# Nanobody variants against a Spirochaetota anti-sigma factor antagonist

Target, an anti-sigma factor antagonist from unclassified Spirochaetota: MDITISNQTDDMAIVSISGKFTIEDVHPFKDKTGPLIKDTMKTILMNLGEMEYIDSSGIGALILLTNSSKNLNIDLIIYNIQKEIMNVFKIAYLDKFFHIVPAAELKKAFPDIHL

Starting nanobody, numbered sequentially rather than by an antibody scheme: DVQLVESGGGLVQAGGSLRLSCAASGFPFIIHSMYWGRQAPGKGREWVSGIGSFSDDTAYASSVKGRFTISRDNAKNTLYLQMNNLKPEDTALYYCVKAKGYIGDPRDIDLDNAYWGQGTQVTVSS

Predicted structure:
């Protein structure tokens, strides 16, 4: 797994994940994303377009980040999720738990942000 | 700076209709679920209806299902509630509601952890 964080503003960041998100990646993911969970953060955009695989450990890490974001009123928004992974999320009802937005609609909501 | 401004309430006879509106600002409306709540005299706040961020997922309290219709106009950042066949028990202060954070299920609103507007009074006479 490769993870990149692009701070767009004082209150918005883009997290991009590529490769496979498995148990080996949970600790690095928490270390990289943990600093984003702060009182001044409003929006975390999560680009999953290059994430090829995720297992239960990776899903658990996303759930924990989502819950931590909710506790501070941070809107964590997933976009570009691949069809196969979205189908797994739908079966598990995670499509209702995660804030998943098509990139086209996200561009309308944040027109000044390069996605 | 979430702001929710309701309008369209009034006095109406039983069996009548009203359409409520909510002008929303201070957040990216199109990607958030929206809700209607109400508070009848002497009662707590209750959930009435919810609508998903893309207008294709709606839910209603059993007491209003079939009579009330929630809708949204994302171009105008406006939430609506069409209320038909109104009954005296529908008399309440009606509120536009936005959850803090994201909620994907239009039934799953925590009324104690939400933004509420000022409300618009609906009074149904017999």
């Amino acid at each position: 797994m490769d993870i990149t964080i692009s701070n767009q503003t004082d209150d918005m960041a883009i997290v991009s994940i590529s490769g496979k998100f498995t148990i080996e990646d949970v600790h690095p993911f928490k270390d990289k994303t943990g600093p984003l969970i702060k009182d001044t953060m409003k929006t975390i955009l999560m680009n999953l377009g290059e994430m090829e695989y995720i297992d239960s450990s990776g899903i658990g890490a996303l759930i924990l980040l989502t819950n931590s974001s909710k506790n501070l009123n941070i809107d964590l928004i997933i976009y570009n999720i691949q069809k196969e992974i979205m189908n797994v999320f739908k079966i598990a009802y995670l499509d209702k738990f995660f804030h998943i937005v098509p990139a086209a609609e996200l561009k309308k909501a944040f027109p000044d942000i390069h996605l | 700076d979430v702001q929710l401004v309701e309008s369209g309430g009034g006095l109406v006879q039983a069996g009548g209709s009203l359409r409520l509106s909510c002008a929303a600002s201070g957040f990216p409306f199109i990607i958030h679920s929206m809700y209607w709540g109400r508070q009848a005299p002497g009662k707590g706040r209750e959930w009435v209806s919810g609508i998903g961020s893309f207008s294709d997922d709606t839910a209603y309290a059993s007491s209003v299902k079939g009579r009330f219709t929630i809708s949204r106009d994302n171009a105008k950042n406006t939430l609506y509630l069409q209320m038909n066949n109104l009954k005296p028990e529908d008399t309440a202060l009606y509120y536009c509601v936005k959850a803090k954070g994201y909620i994907g299920d239009p039934r799953d609103i925590d009324l104690d952890n939400a933004y509420w507007g000022q409300g618009t009074q609906v009074t149904v006479s017999s």

All structures and binding effects here are model predictions, and experiments might show something different.

## CDR3 and the target's loops

The first variant changed binder Tyr102 to Trp, in CDR3, where the tyrosine lay against target Phe98 and His99. Against the incumbent, the starting design, predicted binding was equivalent. Tryptophan kept those contacts and added a hydrogen bond to His99, so a larger ring seemed to fit without obvious benefit. The incumbent stayed.

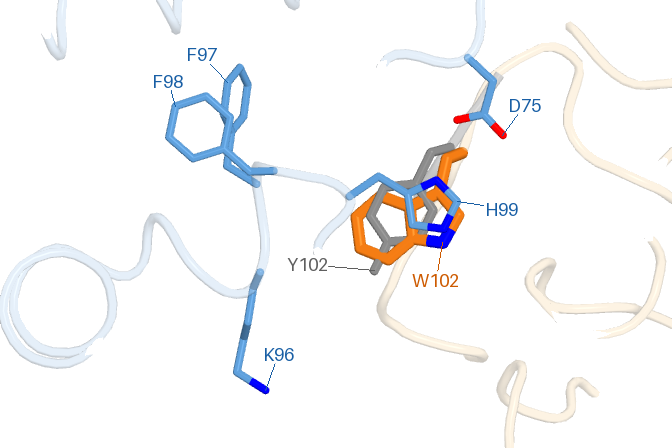
Tyr102 to Trp beside target Phe98 and His99, with the old side chain gray, the new one orange and target residues blue. Only one of the repeated predictions is pictured each time, with dashes for its possible hydrogen bonds; the description keeps to bonds found in a majority of the models.

Next came Lys100 to Arg, at a CDR3 residue that only grazed target Asn73. Per the model, this probably did not alter affinity. Arginine rested more fully against Asn73 with the same positive charge, apparently too little to matter, and the change was not kept.

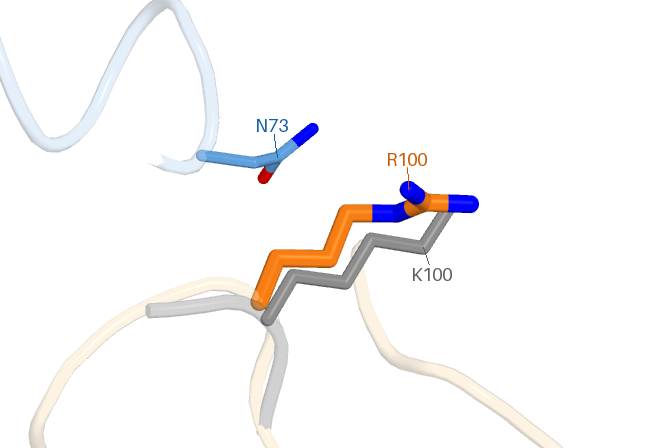
Lys100 to Arg beside target Asn73.

Tyr102 to Thr replaced the ring on target Phe98 and His99 with a small, branched side chain. It appeared to impair predicted binding severely, and the model could no longer place the nanobody reliably. Threonine retains a hydroxyl, which suggested that the ring's broad surface mattered more. The variant was dropped.

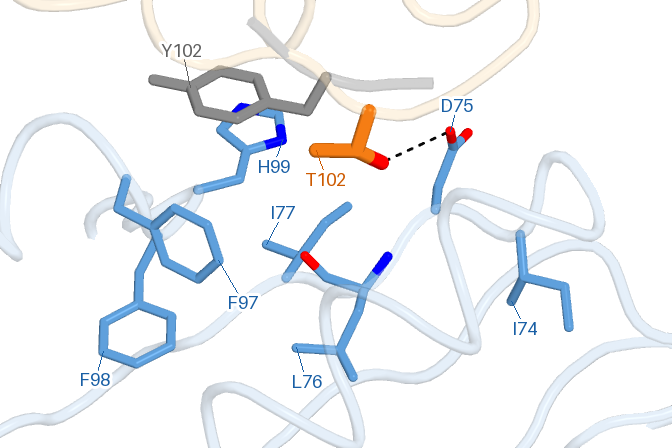
Tyr102 to Thr near target Asp75, Phe98 and His99.

Phe54 to Ser was paired with Tyr102 to Asp. Phe54, in CDR2, had covered target Pro102 and Glu105, while the tyrosine met Phe98 and His99. Predicted binding was far weaker than the incumbent's, with no dependable pose. Losing either aromatic contact could have been responsible, and neither change was kept.

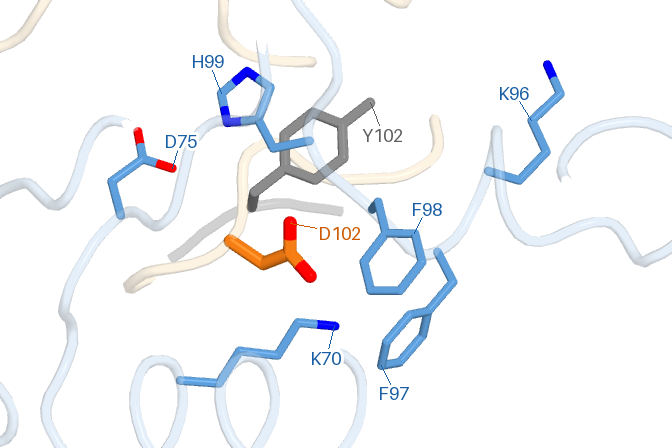
Tyr102 to Asp near target Asp75, Phe98 and His99, with the variant laid onto the incumbent's pose.

## The hydrophobic patch under CDR1, and its surroundings

Ile31 to Met altered a CDR1 residue that nestled against target His99, Val101, Ala109 and Phe110, with its backbone hydrogen-bonded to His99. Per the model, this probably lowered affinity sharply, and no convincing complex emerged. Methionine is also hydrophobic, but longer and unbranched, so the patch seemed to depend on shape. Isoleucine stayed.

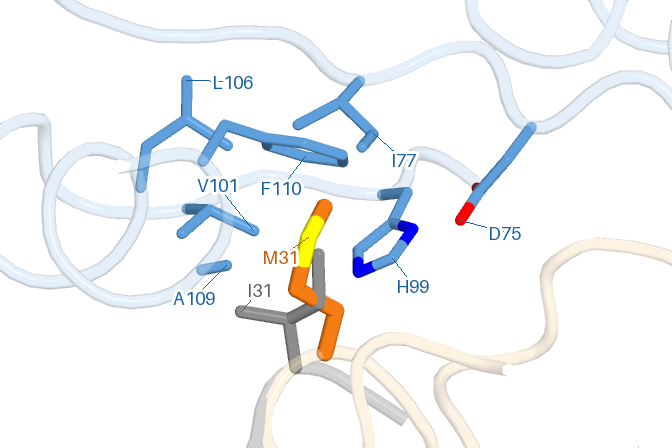
Ile31 to Met among target His99, Val101, Ala109 and Phe110, overlaid on the incumbent's pose.

In CDR3, Tyr102 to Glu came with Tyr115 to Thr. The former tyrosine touched target Phe98 and His99, and the latter had no lasting target contact. The pair appeared to impair modelled binding greatly, left the pose unresolved and was discarded. A carboxylate replacing the ring near target Asp75 was the likelier cause, though it was not tested alone.

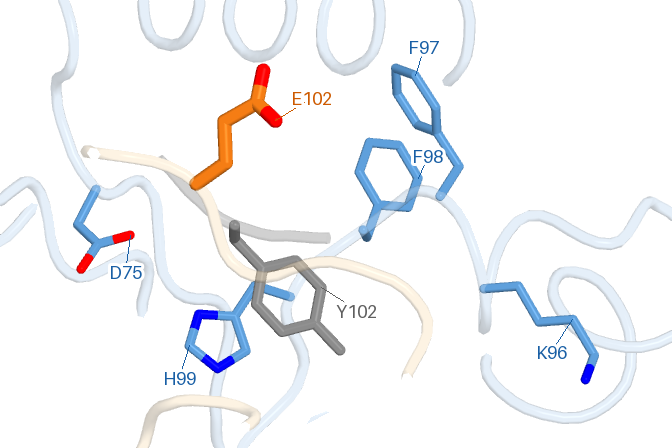
Tyr102 to Glu near target Asp75, Phe98 and His99.

Ile31 to Thr, on the hydrophobic patch, was combined with Gly104 to Tyr, where the CDR3 glycine just brushed target Lys96. Against the incumbent, the prediction was much weaker binding and an uncertain placement. Threonine may have been too polar for the patch, or tyrosine too bulky for the loop. Both were set aside.

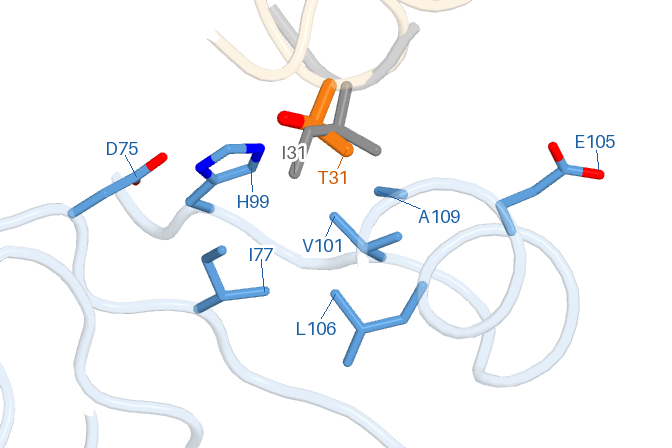
Ile31 to Thr near target His99, Val101 and Ala109, superimposed on the incumbent's pose.

Ile31 to Leu and Tyr102 to Ser changed both binder residues that leaned on target His99. Per the model, they probably cost a great deal of affinity, and no trustworthy pose remained. Losing the ring might have sufficed, so this rejected variant said little about leucine.

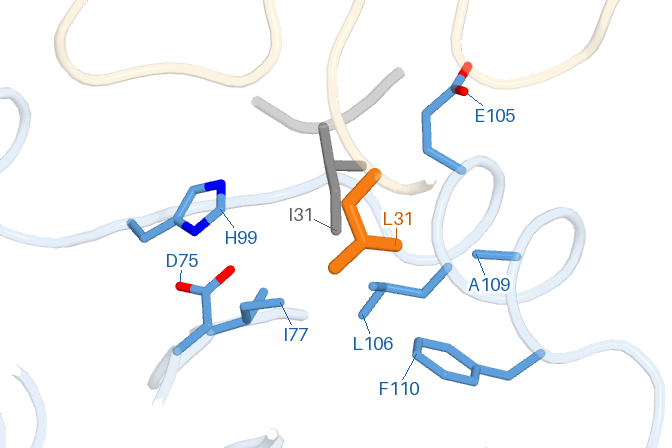
Ile31 to Leu near target His99, Ala109 and Phe110.

Ile31 to Leu was then tried on the same patch with Asp57 to Glu, at a CDR2 residue salt-bridged to target Lys96. This appeared to weaken predicted binding drastically, with no settled docking, and was not kept. Both changes preserved chemistry but altered geometry: leucine moves a branch, and glutamate extends the charge by one carbon. Either could have spoiled a close fit.

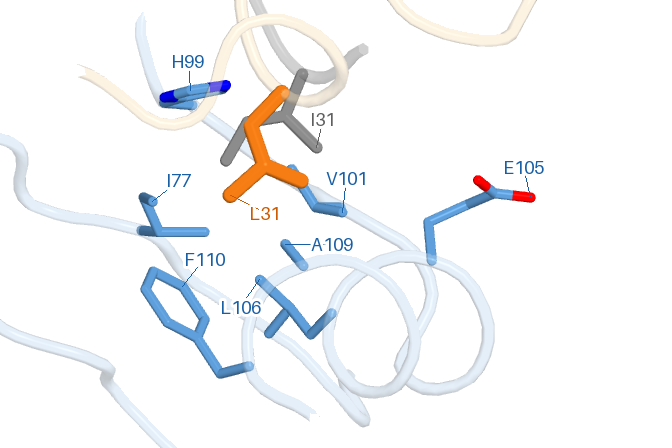
Ile31 to Leu beside target Val101, Ala109 and Phe110.

Ile31 to Val and Tyr102 to Leu put smaller hydrophobic residues against target Val101 and Phe98, respectively. Computed binding was far weaker than the incumbent's, and the placement was doubtful. Hydrophobicity alone seemed insufficient at one or both sites, so the incumbent stood.

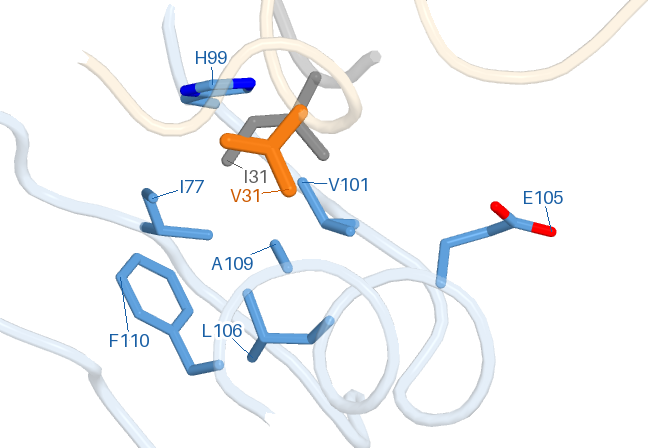
Ile31 to Val near target His99, Val101 and Phe110.

## CDR2 and the span of CDR3

Phe54 to Trp enlarged the ring on target Pro102 and Glu105, while Tyr102 to Arg put a charge against Phe98 and His99. Per the model, the pair probably reduced affinity steeply, and it gave no credible pose. Crowding at position 54 and ring loss at 102 were both plausible causes. Neither change went forward.

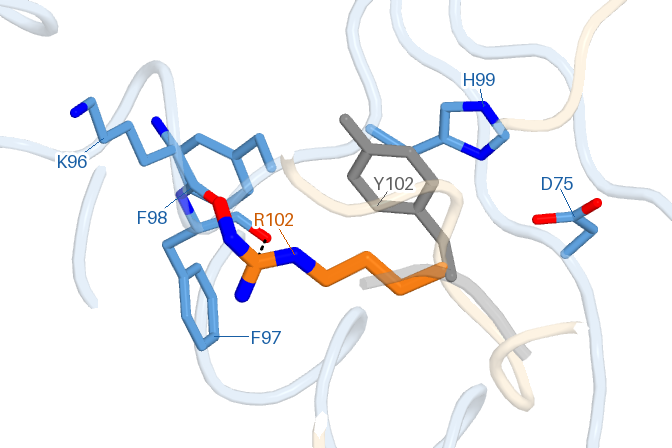
Tyr102 to Arg near target Asp75, Phe98 and His99.

Tyr115 to Asp changed a CDR3 residue with no persistent hold on the target. It appeared to have no effect on predicted binding. Aspartate made no stable contact either, which probably explained the tolerance, and the incumbent was retained.

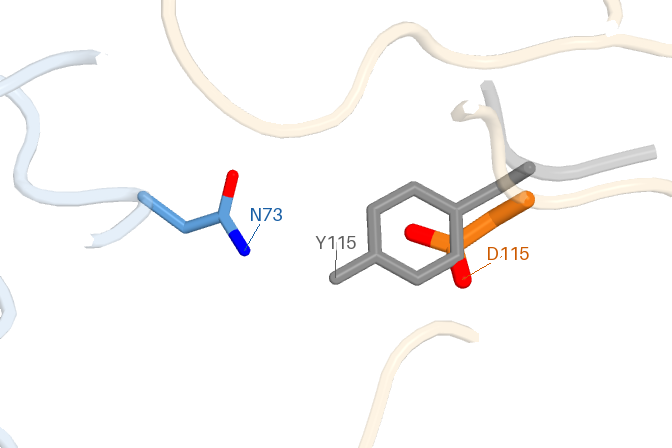
Tyr115 to Asp, shown with target Asn73.

Gly104 to Val added a side chain where the binder had only skimmed target Lys96. Against the incumbent, predicted binding was weaker and the pose unreliable. So light a contact hardly explained the loss; the loop may have needed glycine's small size or backbone freedom. Glycine stayed.

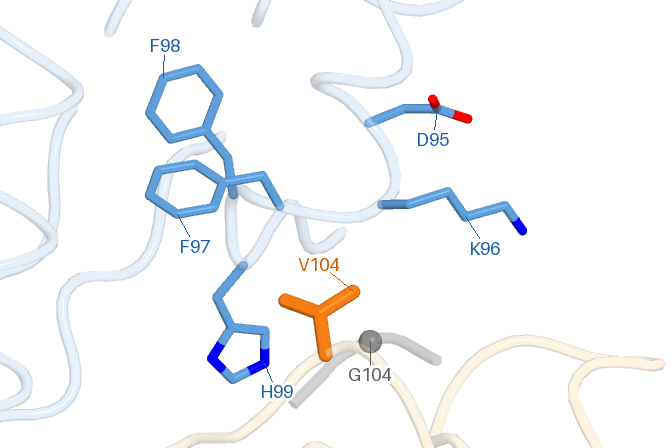
Gly104 to Val near target Asp95, Lys96 and Phe97.

Tyr102 to Lys exchanged the ring on target Phe98 and His99 for a flexible, charged chain. Per the model, it probably lowered affinity greatly, leaving no well-defined complex, and it was dropped. Together with the threonine and tryptophan results, this pointed to a need for a flat aromatic surface.

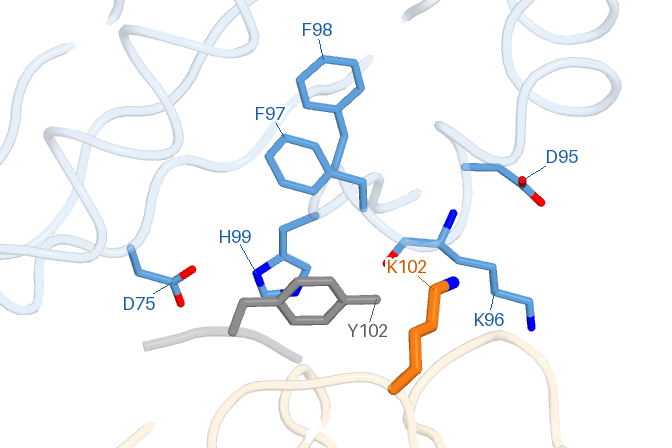
Tyr102 to Lys near target Asp75, Phe98 and His99, laid onto the incumbent's pose.

Phe54 to Arg and Tyr102 to Leu removed the rings facing target Pro102 and Phe98, respectively. They appeared to impair computed binding heavily, and the model found no firm placement. Arginine might in principle have paired with target Glu105, but any such benefit evidently did not offset the losses. The variant was discarded.

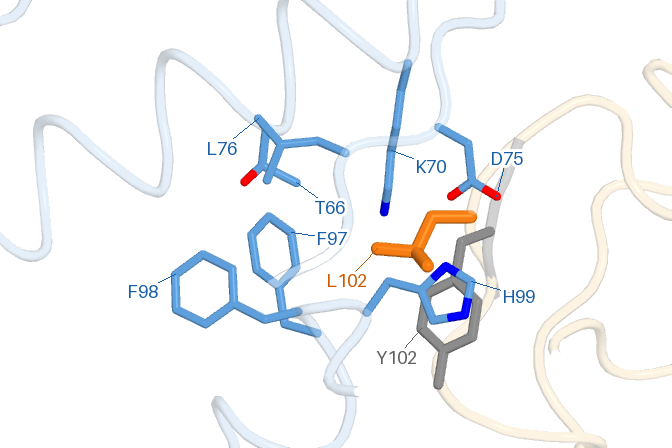
Tyr102 to Leu near target Phe97, Phe98 and His99, overlaid on the incumbent's pose.

Phe54 to Asn and Tyr102 to Ile replaced the same rings with a small amide and a branched hydrocarbon. Predicted binding was far weaker than the incumbent's, again without a secure pose. Lost aromatic packing was the likely reason, though the two sites could not be separated. The starting design remained the incumbent.

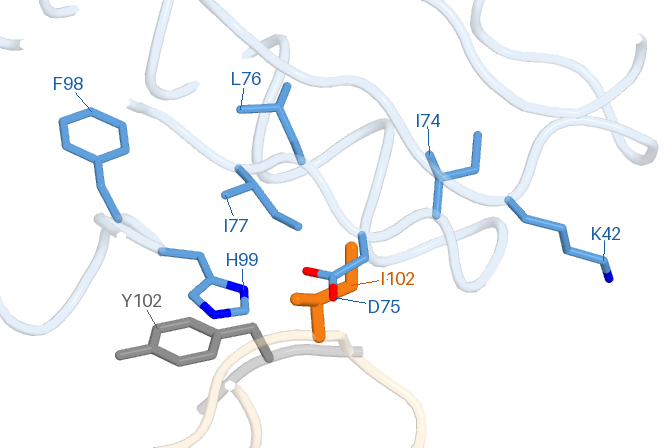
Tyr102 to Ile near target Asp75, Phe98 and His99, superimposed on the incumbent's pose.

## The target's helix and the Phe97 to His99 stretch

Ile30 to Arg changed a CDR1 residue lying against Lys108 and Ala109 on a target helix. Per the model, this probably boosted affinity. Arginine kept both contacts and formed a salt bridge with target Glu105. Its long stem seemed to substitute for isoleucine, while the new charge pair apparently outweighed repulsion from nearby Lys108. This variant became the incumbent.

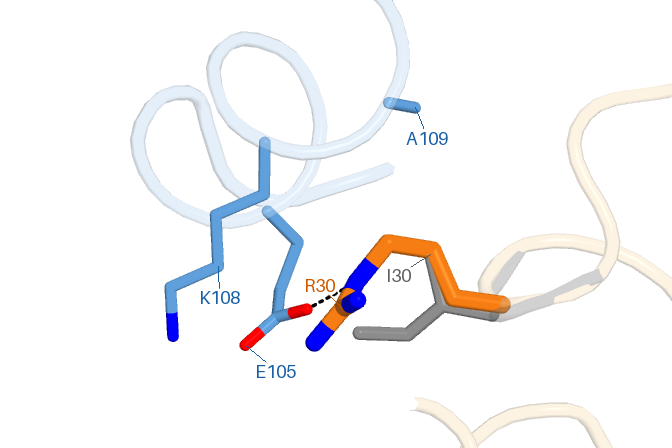
Ile30 to Arg beside target Glu105, Lys108 and Ala109.

With Arg30 in place, Tyr102 to Trp was combined with Ile103 to Ser. The tyrosine had rested on target Phe98 and His99, while the isoleucine made no regular target contact. The pair appeared to improve predicted binding and was kept. Tryptophan retained the old contacts, hydrogen-bonded to His99 and also reached target Asp75 and Phe97; serine made no lasting contact. At target Asn73, a hydrogen bond from binder Asn113 was gained and one from the Gly101 backbone was lost. Tryptophan alone had been neutral in the starting design, so the gain may have involved a resettling of CDR3, but neither change could be credited separately.

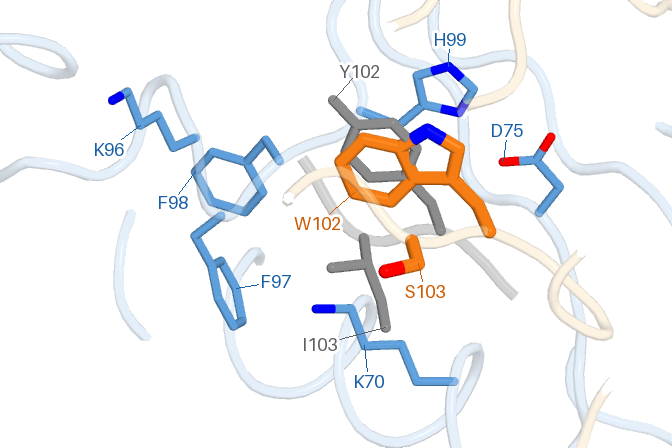
Tyr102 to Trp and Ile103 to Ser near target Asp75, Phe97, Phe98 and His99.

## The interface as a whole

The best design carried Arg30, Trp102 and Ser103. It was predicted to bind far better than the start, with moderate confidence in the modelled interface.

Final sequence: DVQLVESGGGLVQAGGSLRLSCAASGFPFRIHSMYWGRQAPGKGREWVSGIGSFSDDTAYASSVKGRFTISRDNAKNTLYLQMNNLKPEDTALYYCVKAKGWSGDPRDIDLDNAYWGQGTQVTVSS

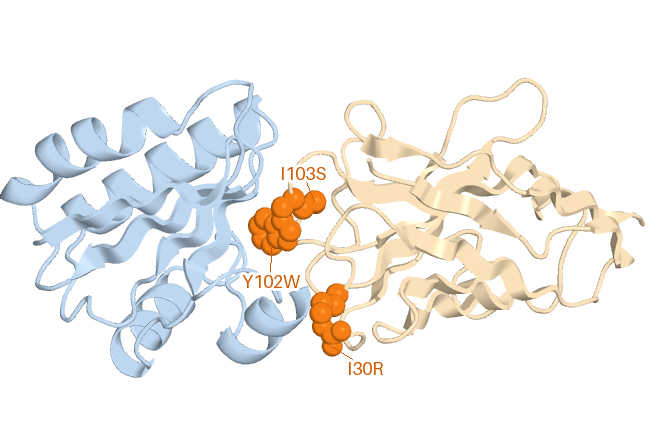
The final complex, with the target pale blue, the binder pale orange and side chains that differ from the start as orange spheres.

The predictions favored a large aromatic at binder position 102, against target Phe98 and His99, and isoleucine at 31, against His99, Val101, Ala109 and Phe110. At 30 they favored arginine, which could lie along the helix and reach Glu105. Tryptophan at 102 scored its gain only alongside Ser103 and Arg30.

The favored design also kept binder Pro28 on target Ala109 and Phe110, His32 hydrogen-bonded to target Asp75, and Phe54 on target Pro102 and Glu105, though none was varied alone. Positions 100 and 115 tolerated arginine and aspartate, respectively.

The predictions argued against non-aromatic residues at 102, methionine at 31 and valine in place of Gly104. Other replacements at 31, 54, 57 and 104 fared poorly too, but only in pairs, so the case against each was less certain.